# Nanobody changes against the replication protein A 14 kDa subunit

The target was the replication protein A 14 kDa subunit from Chlamydomonadales.

Target sequence: MEDPIPRVNFETMQRYHGKKVTLCCQISQIENGQVRVMTADKGEVTVVGGATPYEGRFVEVLGTVANPNTIQEIEHTNLSDNFSLDMYNELVKLSHKDAYMGMFST

Starting nanobody, numbered sequentially along its chain: QVQLVESGGGLVRTGGSLRLSCAASGSISEFTQMKWYRQAPGLQREWIATIYPKLKPYYASSVEGRFTGSRENEETVYLYLNNLEPEDTAVYYCEVFDYDTIQYYWGQGTQVTVSS

The predicted pose of the binder on its target:
Amino acid sequence: MEDPIPRVNFETMQRYHGKKVTLCCQISQIENGQVRVMTADKGEVTVVGGATPYEGRFVEVLGTVANPNTIQEIEHTNLSDNFSLDMYNELVKLSHKDAYMGMFST
Amino acid sequence: QVQLVESGGGLVRTGGSLRLSCAASGSISEFTQMKWYRQAPGLQREWIATIYPKLKPYYASSVEGRFTGSRENEETVYLYLNNLEPEDTAVYYCEVFDYDTIQYYWGQGTQVTVSS
């Protein structure tokens, strides 16, 4: 079995310090080479080390969780303006729910 | 337009404590999270704490267990600095992120100086 890279929101990314994650998010500020983003659970994260421009409103970031508020970017993909953070957040919740014995939304 | 004012800084001895406050004023309807940063002389600004409305606070490892953030109300947060060390000497800033408007606001900073 391949070791998949988890999709996260702000709460779940805290389980992956030092590890690779995928985060879909909304760009909130680009300033001085740093990109700040809003997560699907209304967290705020700084993305550092990116080499290519961020464009549009929504982005998928592959990176390493460097600390509670920071992801070191490996790469990013710009997403459609029609992207739904709410639907993404439901996917994140479902994927992390299956790792626990609390199956079937108790 | 939102304005932020930090206060509570000062001179304190190693092992001492301070309470910083950040007060917001203005007509924005929701403050959703506040961050505390500090900037020591000659260094880049460092994130140290985030106070969320719905999630537990998070702290940088350099201050974990010594600093505690709390929200007094929608416009005011505190940062309790305990067991201070000389390396905690910096100007401390608060920042508010309003997730409804996607806007950031900063204060002017308050100086904390920790002596041996």
């Amino acid at each position: 079995m391949e070791d998949p890279i988890p999709r996260v929101n702000f709460e779940t990314m805290q389980r992956y310090h030092g590890k690779k994650v995928t985060l879909c998010c909304q760009i909130s500020q680009i300033e001085n080479g740093q990109v700040r983003v809003m997560t699907a659970d209304k967290g705020e994260v700084t993305v550092v080390g990116g080499a290519t421009p961020y464009e549009g409103r929504f982005v998928e970031v592959l990176g390493t969780v460097a600390n509670p508020n920071t992801i070191q970017e490996i790469e990013h993909t710009n997403l459609s303006d029609n992207f739904s953070l709410d639907m993404y957040n439901e996917l994140v919740k479902l994927s992390h729910k299956d790792a626990y014995m609390g199956m079937f939304s108790t | 337009q939102v304005q932020l004012v930090e206060s509570g800084g000062g001179l304190v001895r190693t092992g001492g404590s301070l309470r910083l406050s950040c007060a917001a004023s203005g007509s924005i309807s929701e403050f959703t999270q506040m961050k505390w940063y500090r900037q020591a002389p000659g260094l880049q600004r460092e994130w140290i704490a985030t106070i969320y409305p719905k999630l537990k606070p998070y702290y940088a490892s350099s201050v974990e267990g010594r600093f505690t953030g709390s929200r007094e109300n929608e416009e005011t947060v505190y940062l309790y600095l305990n067991n201070l060390e000389p390396e905690d000497t910096a100007v401390y800033y608060c920042e508010v992120f309003d997730y409804d408007t996607i806007q950031y606001y900063w204060g002017q900073g308050t100086q904390v100086t920790v002596s041996s």

All structures and shifts in binding described here were computed, and none was checked by experiment.

## The framework and CDR1

Round 1 made K35->Y in the binder's CDR1. The lysine had formed a salt bridge with target E44, while lying near the like-charged target R36. Modeling suggested that the change greatly loosened binding, and no reliable complex emerged. Tyrosine cannot form that salt bridge and probably fitted poorly in its place, so the starting design was kept.

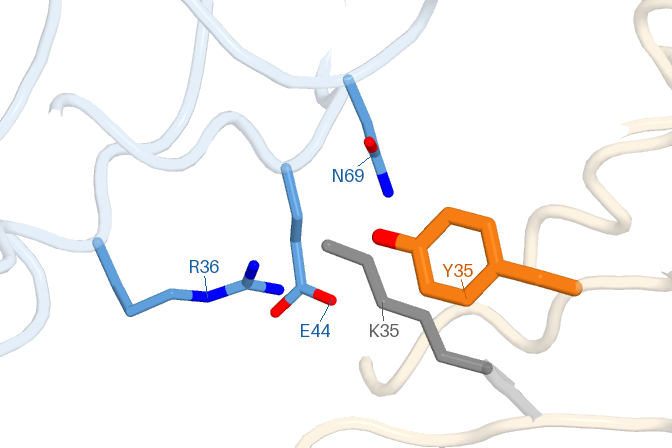
K35->Y near target R36, E44 and N69, with the old side chain gray, the new one orange and target residues blue. Throughout, dashed lines are the polar contacts of just the one model drawn; the text follows the consensus of the predictions, so the two can differ.

Round 2 made I28->D, at a CDR1 position without lasting target contact. As a result, predicted affinity increased, and this became the best design so far. The aspartate also stayed clear of the target, so its effect was probably indirect. Elsewhere, binder T32 gained a hydrogen bond to the backbone of target K42, while binder Y37 lost one to target R36.

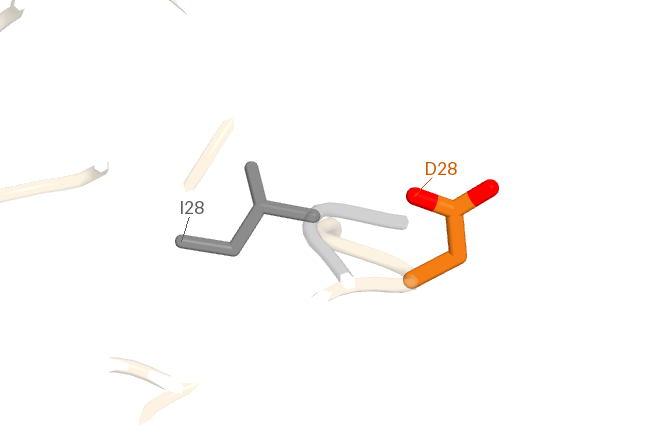
I28->D, with the old binder laid onto the new pose and no target residue near enough to draw.

## CDR2 and CDR3 along the target's strands and helix

Round 3 combined Y52->W + E95->F + Y104->K. Binder Y52 had touched target F10 and N69, and binder E95 had paired with target R36. Binder Y104 had hydrogen-bonded to target S28 and E44 and lain against Q29 and R36. Once these changes were introduced, the modeled interaction weakened sharply, leaving no dependable pose. Removing a salt bridge and placing lysine near an arginine could both have hurt, but neither was tested alone.

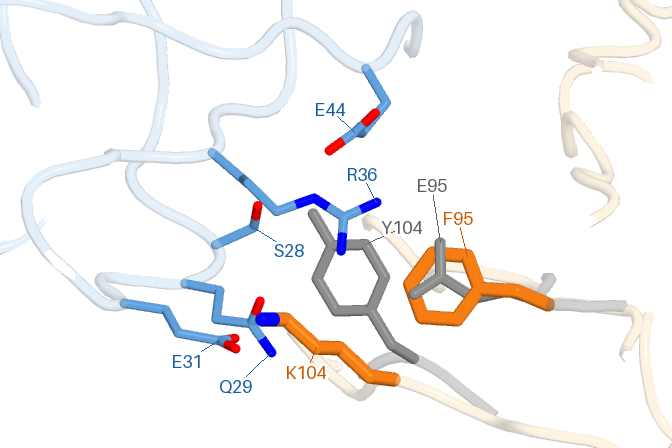
Y104->K and E95->F, laid onto the earlier pose near target S28, R36 and E44.

Round 4 made I102->V in CDR3, where the isoleucine rested against target S28 and M38. The prediction was that binding would be essentially untouched. Valine reached the same partners, suggesting that the extra carbon of isoleucine added little. The change was not adopted.

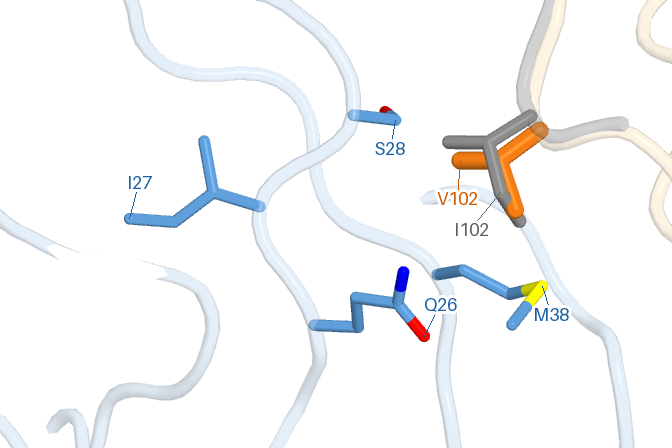
I102->V beside target S28 and M38.

Round 5 made L55->I in CDR2, where the leucine met F10 and Q14 on a target helix. The modeled complex suggested about the same binding. Isoleucine kept Q14 but lost F10, so that contact seemed dispensable from this position. Leucine stayed.

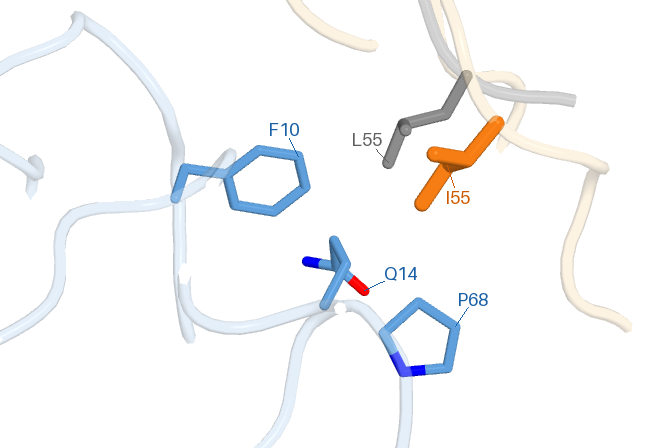
L55->I near target F10 and Q14.

Round 6 made Y99->L in CDR3, replacing a ring that leaned against target K42. Predicted affinity fell steeply as a result, and the change was dropped. No trustworthy pose remained to explain why. Branched leucine may have sat awkwardly where the flat ring had fitted.

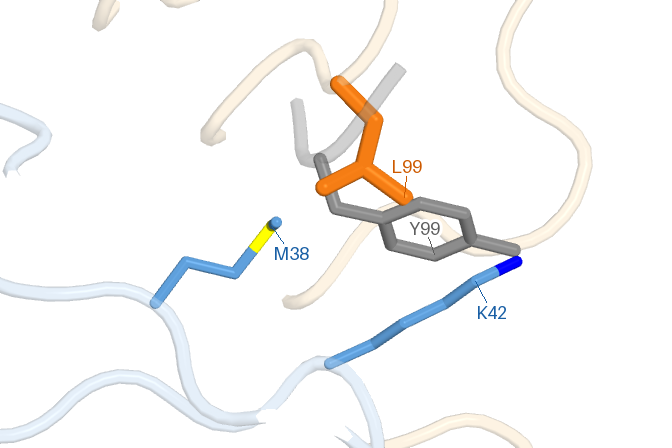
Y99->L near target M38 and K42.

Round 7 made I102->R, again at the binder's contact with target S28 and M38. With arginine introduced, the computed interaction weakened greatly and the binder could not be placed reliably. A long, charged side chain probably did not suit this partly nonpolar surface. Isoleucine was retained.

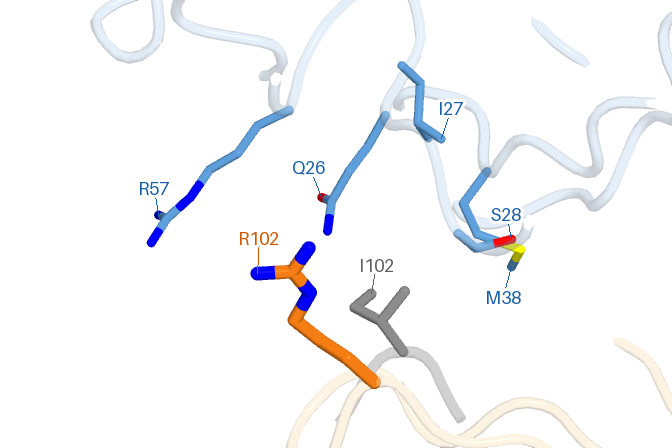
I102->R near target S28, M38 and R57.

Round 8 combined T32->Y + Y52->R + Y104->N. The old residues had engaged, respectively, target K42, target F10 and N69, and the target strands around S28 and E44. If these changes were made, binding would probably be severely compromised, so they were set aside. No credible complex was found. As in round 3, the aromatic positions 52 and 104 of the binder changed together, and their effects could not be separated.

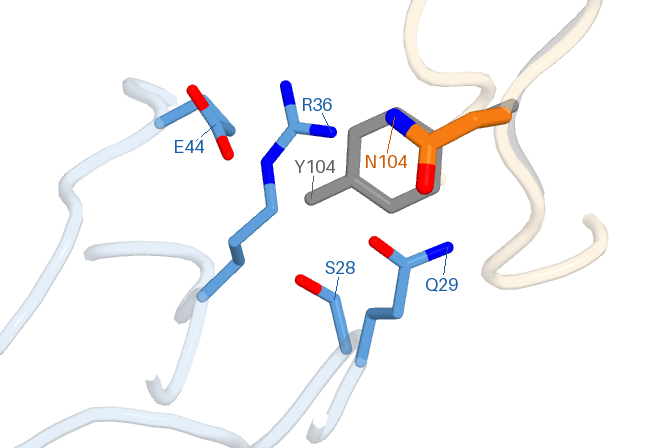
Y104->N, laid onto the earlier pose near target S28, Q29, R36 and E44.

Round 9 combined Y52->F + Y99->A + I102->V. Binder Y52 had touched target F10 and hydrogen-bonded to N69, while binder Y99 had met target K42 and binder I102 target S28 and M38. The model suggested tighter binding, and all three changes entered the best design so far.

Binder F52 now nestled among target F10, P68 and N69, and binder K35 gained a hydrogen bond to N69, perhaps replacing the lost tyrosine hydroxyl. Alanine and valine kept their predecessors' partners. Valine alone had made little difference, pointing toward the other two changes without isolating either. Position 99 evidently did not need a ring.

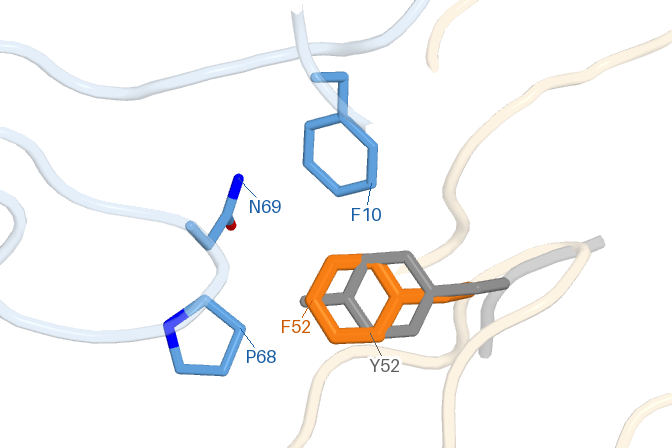
Y52->F among target F10, P68 and N69.

## The edges of the interface

Round 10 made Y58->G in CDR2, where the ring lay against target N67 and P68. Predicted affinity decreased as a result, and tyrosine stayed. Glycine made no lasting contact, and the hydrogen bond from binder K35 to target N69 disappeared too. Aromatic rings sit well against proline, so this one may have steadied the binder on the target's loop.

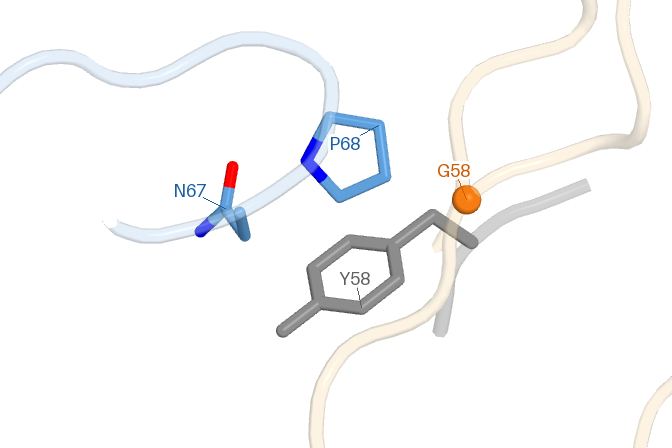
Y58->G beside target N67 and P68.

Round 11 made A99->S, at the binder's contact with target K42. With serine in place, the modeled interaction persisted largely unaltered, and alanine was kept. Serine touched the same lysine, its hydroxyl apparently adding nothing. Since tyrosine, alanine and serine were all tolerated, size alone could not explain the leucine result.

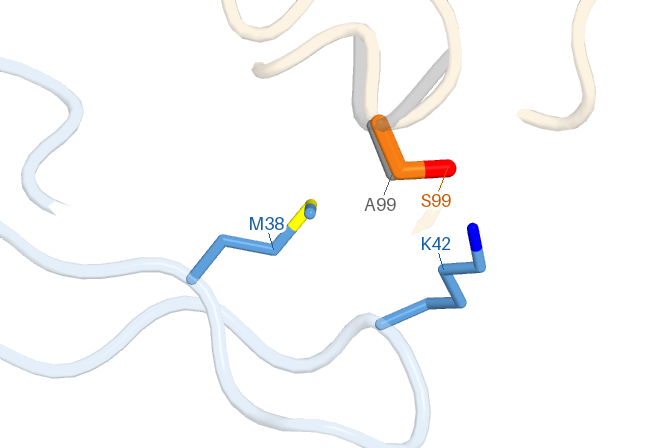
A99->S near target M38 and K42.

Round 12 made T32->I in CDR1, where the threonine rested against target K42. Binding was expected to be about as strong as before. Isoleucine did not hold that contact, suggesting that it contributed little. Threonine remained.

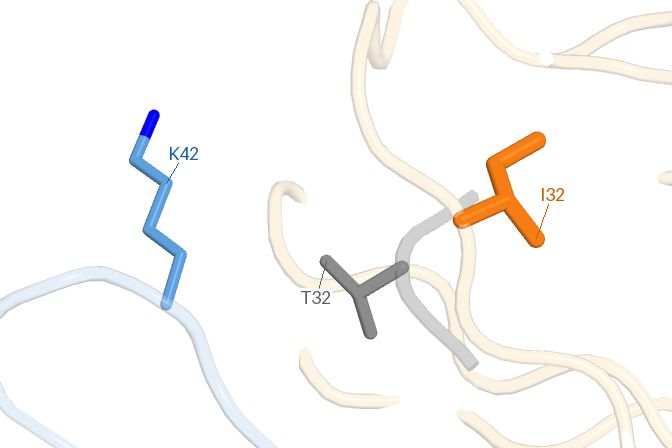
T32->I near target K42.

Round 13 made D100->L, at a CDR3 position with no consistent target contact. The modeled complex pointed to tighter binding, making this the best design so far. Leucine gained no partner, and binder Q33 lost a hydrogen bond to target E44, so the contacts did not explain the gain. Removing the charge may have altered the loop's preferred shape.

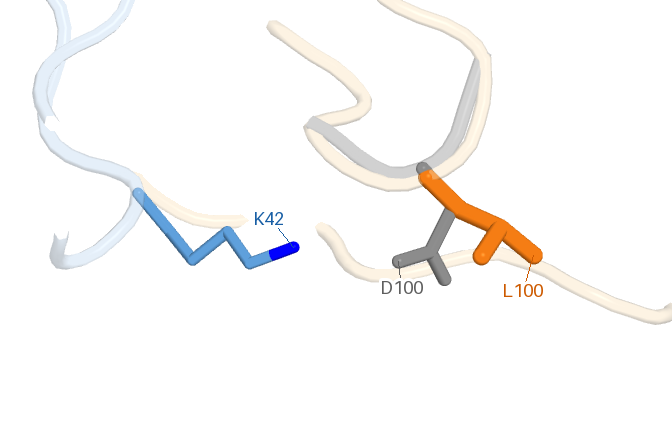
D100->L near target K42.

## Across the three binding loops

Round 14 combined F52->Y + A99->S + V102->F. Binder F52 had touched target F10, P68 and N69, binder A99 target K42, and binder V102 target S28 and M38. Together, the changes lowered predicted affinity sharply and were discarded.

All those contacts survived, and binder F102 also reached target Q26 and I27, but binder K35 lost its hydrogen bond to target N69. Crowding at 102 or the restored hydroxyl at 52 could have been responsible, since serine at 99 had been tolerated alone. Touching more of the target did not ensure a better prediction.

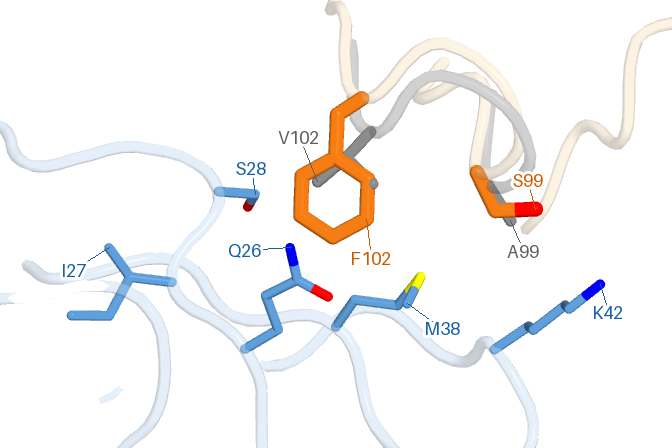
V102->F and A99->S near target Q26, I27, S28, M38 and K42.

Round 15 made Y58->F, at the binder's contact with target N67 and P68. Once it was introduced, the computed interaction stayed about the same, and tyrosine was retained. Phenylalanine kept both partners. Taken with the glycine result, this suggested that the ring mattered and the hydroxyl did not.

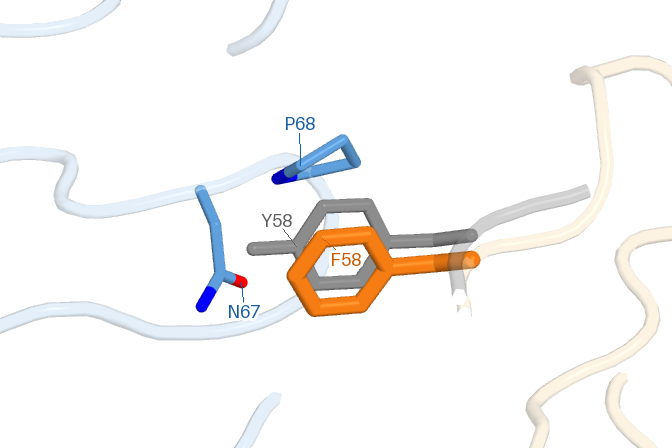
Y58->F against target N67 and P68.

Round 16 combined E30->D + T32->I + L100->D. Binder E30 had grazed target K42, binder T32 had hydrogen-bonded to its backbone, and binder L100 had lacked a regular partner. These changes were predicted to compromise binding and were not kept.

Binder D30 lost contact, I32 lay against target K42 without the hydrogen bond, and D100 only brushed that lysine. Binder Q33 regained a hydrogen bond to target E44. Undoing round 13 was a plausible cause of the decline, though it was not isolated here.

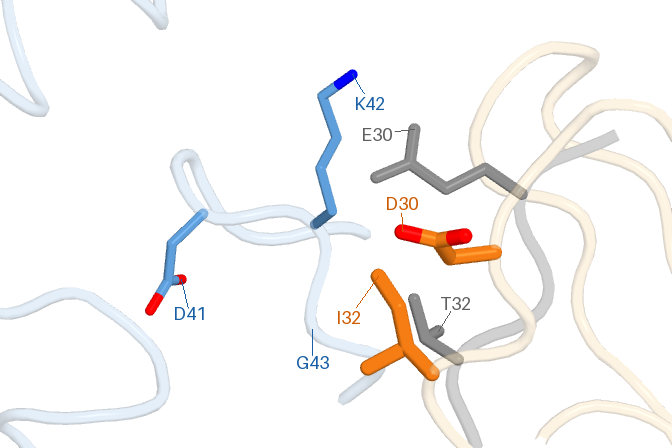
T32->I and E30->D near target D41, K42 and G43.

## What the target wants from a binder

The best design overall came from round 13. It carried I28->D + Y52->F + Y99->A + D100->L + I102->V and was predicted to bind far better than the start.

Final sequence: QVQLVESGGGLVRTGGSLRLSCAASGSDSEFTQMKWYRQAPGLQREWIATIFPKLKPYYASSVEGRFTGSRENEETVYLYLNNLEPEDTAVYYCEVFDALTVQYYWGQGTQVTVSS

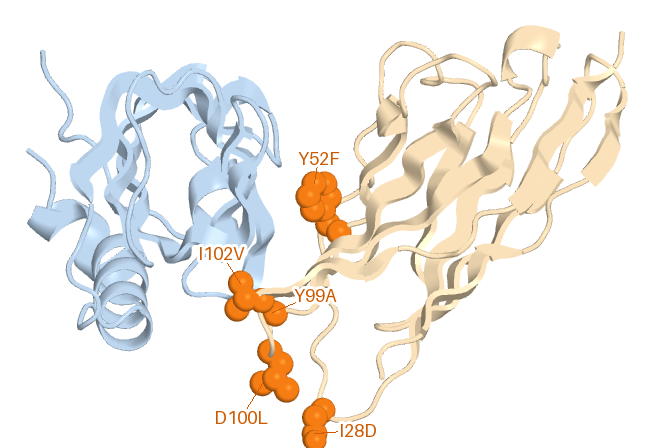
The whole final complex, with the target pale blue, the binder pale orange and the changed side chains as orange spheres.

The predictions favored keeping a polar center, with binder K35 paired to target E44 and N69, binder E95 to target R36, and binder Y104 hydrogen-bonded to target S28 and E44. Of these, only K35 was changed alone. Around that center they favored aromatic rings: binder F52 against target F10, P68 and N69, and tyrosine or phenylalanine at binder 58 against target N67 and P68. Binder F97, never varied, covered target M38 and E44.

In CDR3, they favored valine or isoleucine at 102 beside target S28 and M38, and alanine or serine at 99 beside target K42. Binder D28 and L100 helped without lasting contact, while positions 32 and 55 each tolerated isoleucine. The predictions argued against tyrosine at 35, glycine at 58, leucine at 99 and arginine at 102, and, less certainly, against a bulky ring at 102 or replacing E95 or Y104.